# Designing a minibinder for PsiF

PsiF is a phosphate starvation-inducible protein from Gammaproteobacteria. The sequence used here may be just one domain of it.

Target: MFAAERTLTPQQQRMTSCNQQATAQALKGDARKTYMSDCLKNSKSAPGEKSLTPQQQKMRECNNQATQQSQKGDDRNKFMSACLKKAA

Starting minibinder, 89 residues: SNKKDEARMLIQITIAKLESQLAKGPEKVDPEPGLKFLKNVVKEFEDDIDENVIDNADVVEKLFKDGMPPKDVAENIIYVLMKAKENLS

Folding the sequences together gives this model.
Amino acid sequence: MFAAERTLTPQQQRMTSCNQQATAQALKGDARKTYMSDCLKNSKSAPGEKSLTPQQQKMRECNNQATQQSQKGDDRNKFMSACLKKAA
Amino acid sequence: SNKKDEARMLIQITIAKLESQLAKGPEKVDPEPGLKFLKNVVKEFEDDIDENVIDNADVVEKLFKDGMPPKDVAENIIYVLMKAKENLS
């Protein structure tokens, strides 16, 4: 009951997130090990995540940012062009 | 048992050594002794330690062999050791 509370480092926080996602997907055995290895190497998509293509995710992110900034007309076109172009 | 008490103490010591290395700088980190200890303790107490914790020890070993930076390997070792220690309580 006396947990010495310590602040997890970013890498340790990633381990927590990866474990929770693997458990939520009911991954076990070798499939879980493969998932954990990939998850800990990078933060890209995990098996069983709702997947949007990279282009679809980029379009959503760019559009949300433009809307949050209330960009209109030429400013929005410049923003969207630059935002989508860098992802390509 | 006395074996579990000893293991929990050795886990705590191993974590402290890795944390000391991390505090001195990433170039001072040598995760291999801690990794060997982690693999040994999860094997010795496989009946007491969650399957997922045992599997994560294997994953950390693979990541080390694949060239993951020593700093990140050490952080992963510490995490898995903390979970193993909880299971041995």

The site is a largely helical surface in the target's first half. Every structure and binding effect below comes from computer prediction rather than a laboratory test. Each mutant edits the binder and is compared with the parent sequence, the best design so far.

## Helices 1, 3 and 4

Were the binder to take on D55S in helix 3 and Y79F in helix 4, the predicted result would be a loss of binding. The edits remove a charge and a ring hydroxyl. Neither the starting design nor this mutant docks convincingly, so contacts cannot explain the difference.

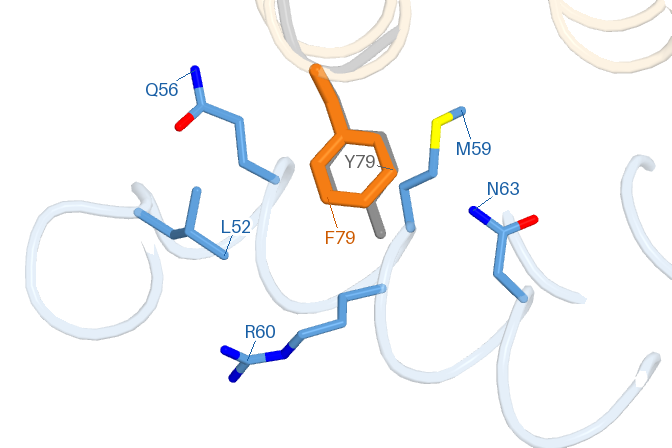
Y79F near target Q56, M59 and R60, with the old binder overlaid on the new pose, the old side chain gray, the new one orange and target residues blue. These views use one predicted model apiece and draw its polar contacts as dashes; the description keeps to bonds found in a majority of the models.

Should the binder carry I15Y in helix 1 and V80Y in helix 4, its computed affinity falls. Two branched hydrophobic residues become bulky aromatics, and the binder still has no reliable placement.

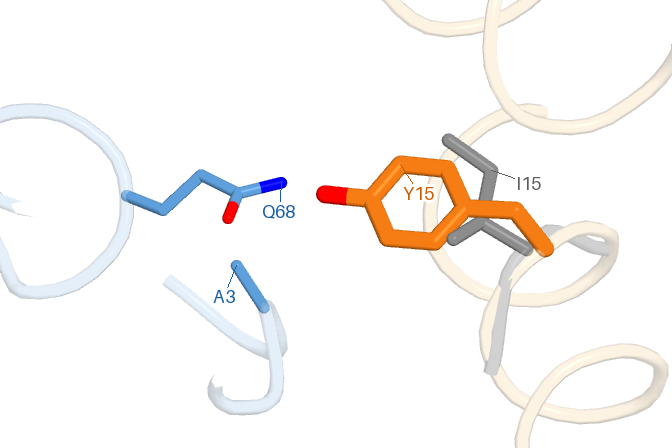
I15Y near target A3 and Q68, with the old binder overlaid on the new pose.

With K62Q in helix 3 and I78H in helix 4 introduced, predicted affinity drops. One edit removes a positive charge and the other adds a polar ring, but no trustworthy interface emerges.

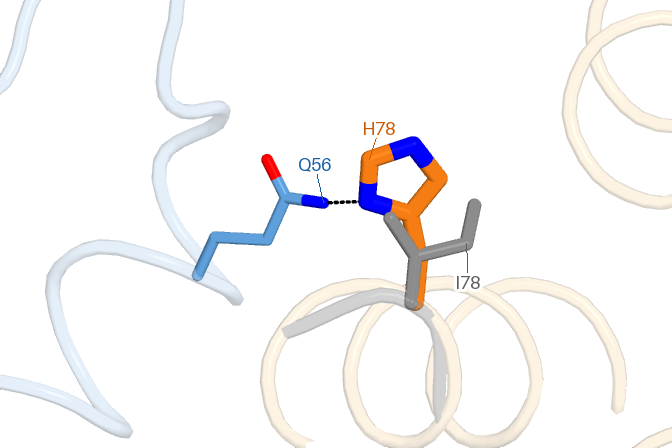
I78H near target Q56, with the old binder overlaid on the new pose.

If the binder takes on N56Q in helix 3 and I78L in helix 4, its modelled engagement is impaired. Both edits are conservative, a longer amide and a differently branched hydrocarbon, and docking remains uncertain.

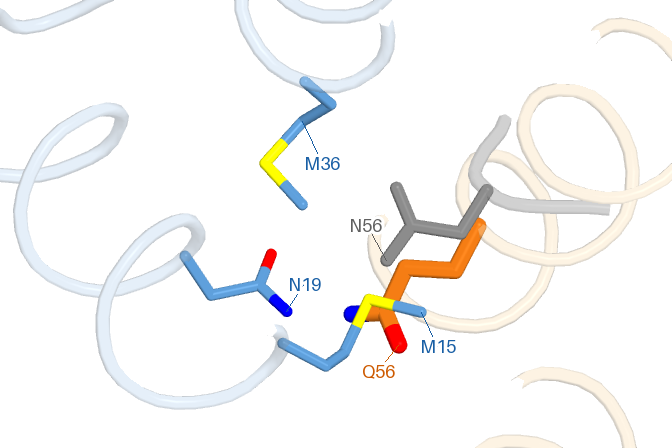
N56Q with target M15, N19 and M36.

Engineered into helix 3, D55G and K62M loosen predicted binding. Both remove charges, and glycine may destabilize the helix, though there is no dependable pose to check.

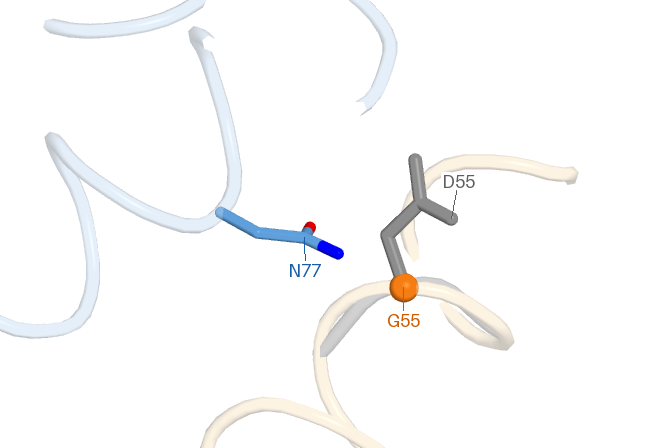
D55G near target N77, with the old binder overlaid on the new pose.

## Position 52 and helix 1

Were the binder to adopt I15E in helix 1 and N52Y in helix 3, it would be expected to bind less well. The added acid and aromatic ring leave its placement unresolved. The starting design remains the parent sequence.

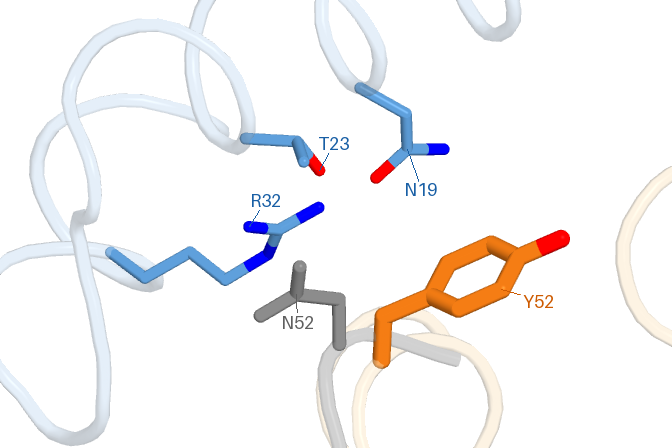
N52Y with target N19, T23 and R32.

Should the binder carry E19D in helix 1 and N52V in helix 3, its predicted affinity rises. A credible pose appears, with D19 forming a salt bridge to target R6 and V52 resting against target R32. The shorter acid may position its charge well, while valine plausibly suits arginine's hydrocarbon stem. Neither edit can take sole credit, and both enter the parent sequence.

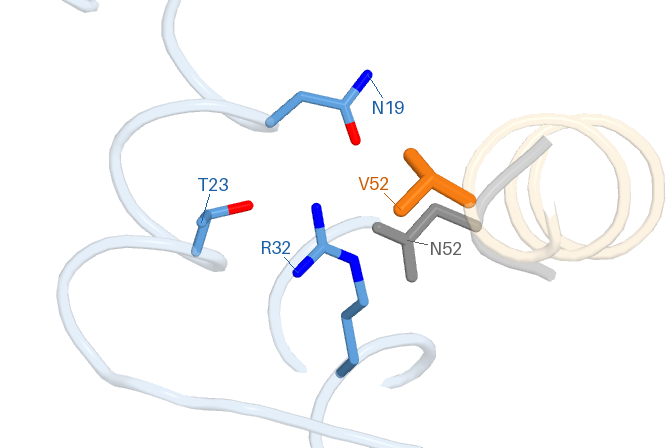
N52V with target N19, T23 and R32.

## Helix 3 and its surroundings

With D55E and K62N introduced into helix 3, computed affinity falls sharply. In the parent sequence, D55 lies against target K33 and K62 grazes target S37, but the mutant has no reliable pose. The acid keeps its charge, so its extra length may matter, or the fault may lie with the asparagine. Both edits are dropped.

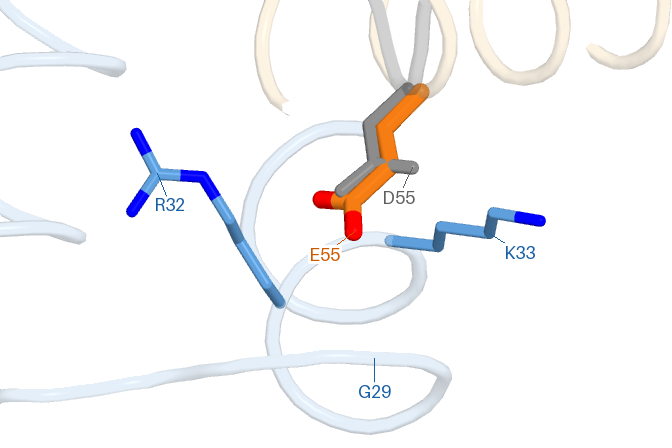
D55E with target G29, R32 and K33.

If the binder takes on E6M in helix 1 and K39M in helix 2, its predicted engagement is enhanced. Neither position touches the target consistently, before or after, so contacts do not explain the gain. Methionine might help the binder's own fold. Both edits join the parent sequence.

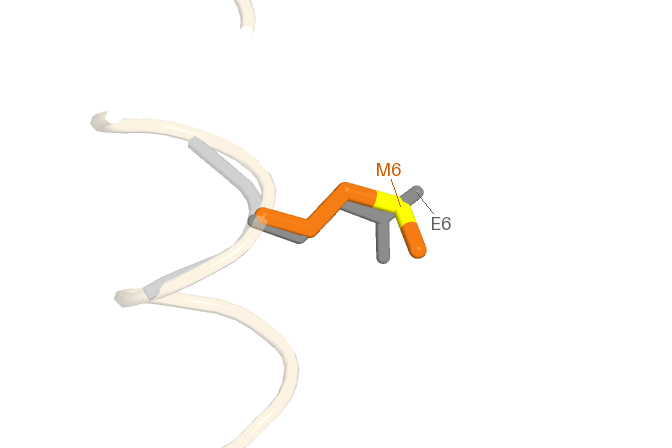
E6M, with no target residue close enough to draw.

Engineered into helix 3, D58E and L63Q greatly loosen modelled binding. D58 packs against target K33 and forms a salt bridge with it, while L63 nestles among target S37, L40 and K41. The mutant no longer docks convincingly. Polar glutamine probably suits that leucine contact poorly, and the longer acid may also misplace its charge. Neither edit is kept.

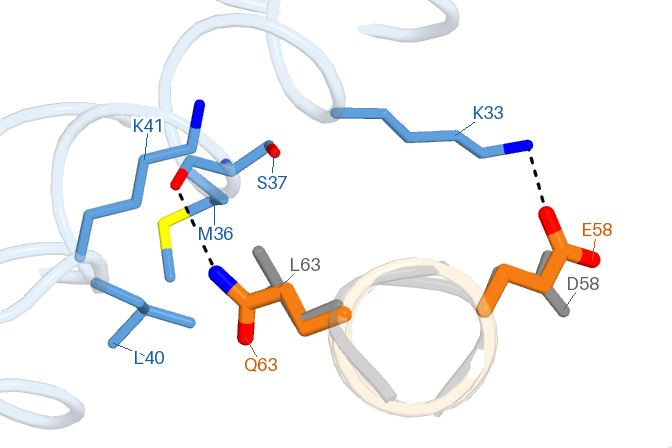
L63Q and D58E with target K33, M36, S37, L40 and K41.

Were the binder to take on I15Y in helix 1 and V59E in helix 3, the result would be a large predicted loss of binding. I15 only brushes target R6, whereas V59 sits against target K33, M36 and S37. No dependable pose survives. Burying a charge beside methionine is a plausible cost, but I15Y also appeared in an earlier losing mutant. The parent sequence stands.

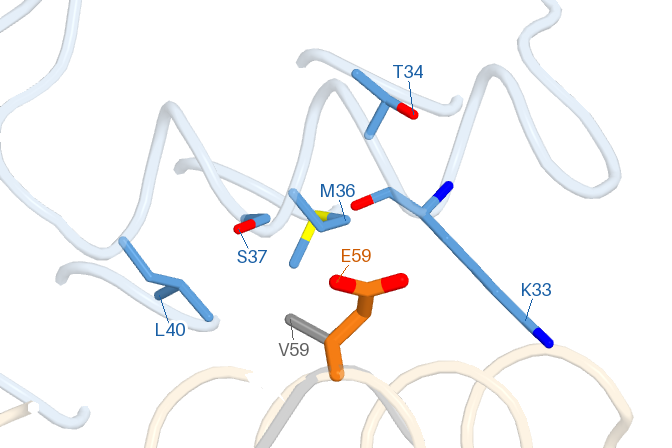
V59E with target K33, T34, M36, S37 and L40, the mutant overlaid on the earlier pose.

## Helix 4 and the preceding loop

Should the binder carry M68I in the loop and Y79S in helix 4, its expected affinity falls steeply. M68 leans on target L40, while Y79 covers target Q12 and M15 and hydrogen-bonds to target T16. The mutant's placement becomes uncertain. Serine keeps a hydroxyl but lacks the ring's reach and surface, which may explain the loss, although isoleucine could contribute. Both edits are discarded.

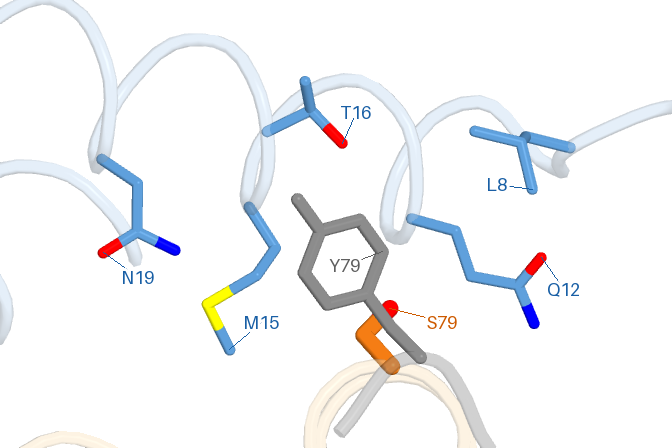
Y79S with target L8, Q12, M15, T16 and N19.

With D19E in helix 1 and N76L in helix 4 introduced, predicted affinity holds roughly steady. Restoring glutamate loses the salt bridge to target R6. L76 gives up asparagine's hydrogen bond to target Q11, keeps the packing against target Q11 and M15, and reaches target L40. Elsewhere, binder N56 and V80 meet target M15, and binder D66 forms a salt bridge with target K41. These gains may offset the losses, and the parent sequence stays unchanged.

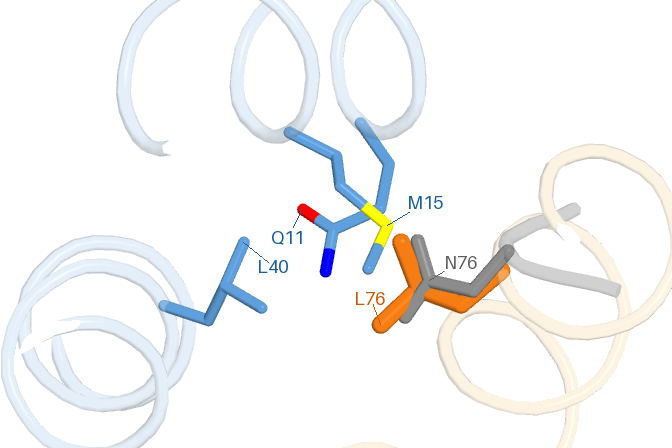
N76L with target Q11, M15 and L40.

If the binder takes on D72E and Y79W in helix 4, its modelled engagement improves. E72 rests against target Q11, as aspartate did. W79 retains tyrosine's contacts, including the hydrogen bond to target T16, and extends its packing to target T16 and N19. The broader ring, with its NH donor, is the likelier cause, though it is never tested alone. Both edits pass into the parent sequence.

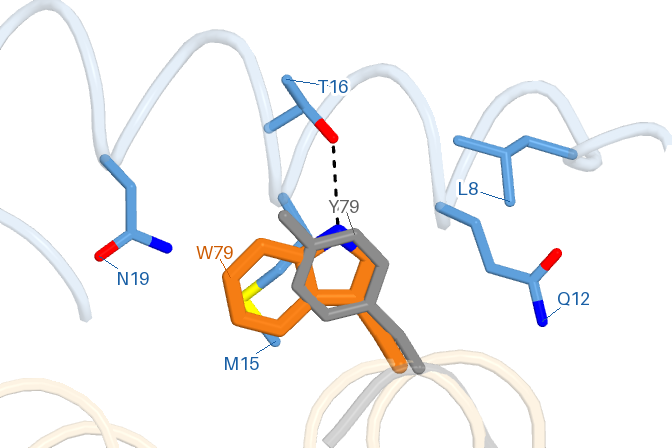
Y79W with target L8, Q12, M15, T16 and N19.

Engineered into the parent sequence, K62P in helix 3 and M68E in the loop markedly loosen predicted binding. Proline removes a positive charge close to target K41, but makes no steady contact and may distort the helix. M68 lightly touches target Q11, L40 and K41, whereas E68 skims target K41 and N42. The pose shifts, parting binder L63 from target S37 and binder N76 from target Q11. Neither edit is retained.

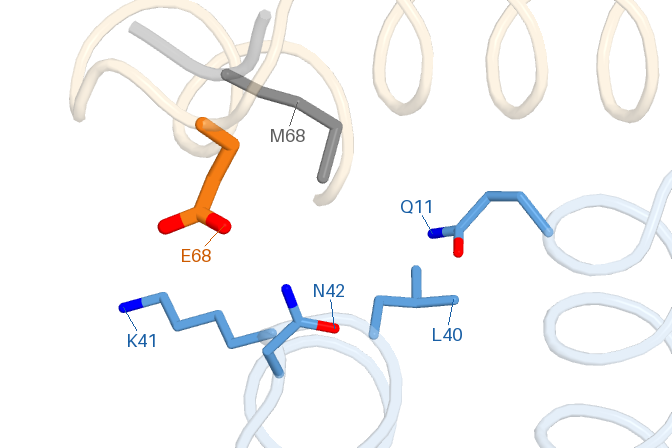
M68E with target Q11, L40, K41 and N42.

Were the binder to adopt E75I and I78W in helix 4, computed binding would be far weaker. E75 lies along target T9, Q11 and Q12, with a hydrogen bond to T9 and a backbone hydrogen bond to Q12. I78 just grazes target R6 and Q12. The mutant has no credible pose. Isoleucine's side chain cannot hydrogen-bond, and tryptophan may crowd this edge, so both edits are suspect and neither is kept.

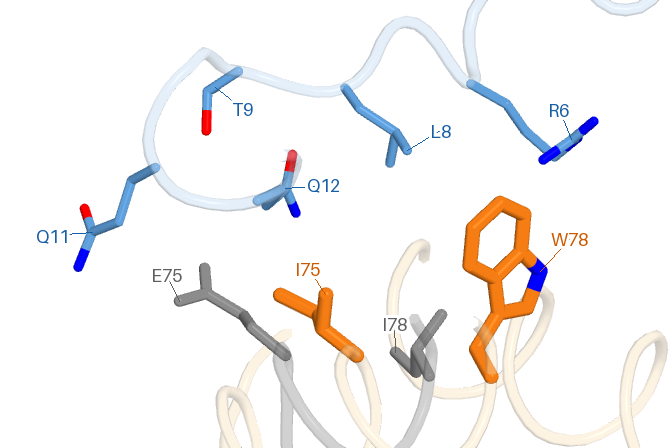
E75I and I78W with target R6, L8, T9, Q11 and Q12.

## The whole interface

The best design carries E6M, E19D, K39M, N52V, D72E and Y79W. It is predicted to bind far better than the start, with a confidently modelled interface.

Best design: SNKKDMARMLIQITIAKLDSQLAKGPEKVDPEPGLKFLMNVVKEFEDDIDEVVIDNADVVEKLFKDGMPPKEVAENIIWVLMKAKENLS

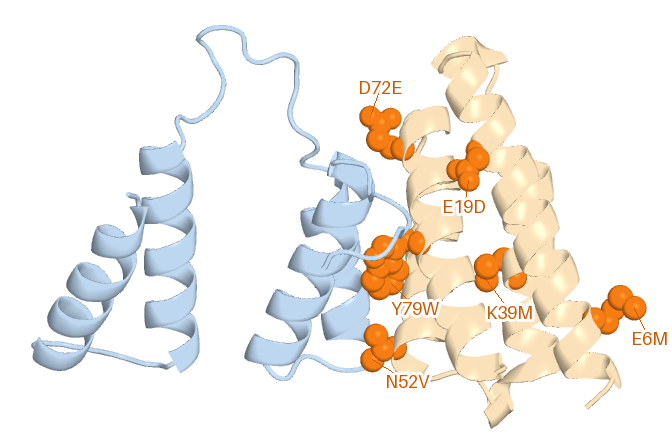
The final complex, with the target pale blue, the binder pale orange and side chains changed from the start as orange spheres.

Because the edits come in pairs, preferences at single positions are inferences. On helix 3, the predictions favor aliphatic side chains: V52 against target R32, V59 against target M36, and L63 against target L40. Short acids at binder positions 55 and 58 form salt bridges with target K33, and binder N56 hydrogen-bonds to target N19.

On helix 4, they favor a large aromatic hydrogen-bond donor at 79, covering target Q12, M15, T16 and N19. Binder E75 supplies hydrogen bonds around target T9 and Q12, and binder E72 and N76 meet target Q11, although leucine appears tolerable at 76. Target R6 is met by binder M82 and D19, whose salt bridge seems replaceable by other contacts.

The predictions argue against polar or charged replacements at binder positions 59 and 63, longer acids at 55 and 58, a small residue at 79, and a hydrophobic one at 75. Binder K62 sits near a like charge, yet every mutant replacing it fares worse, so that apparent flaw calls for caution.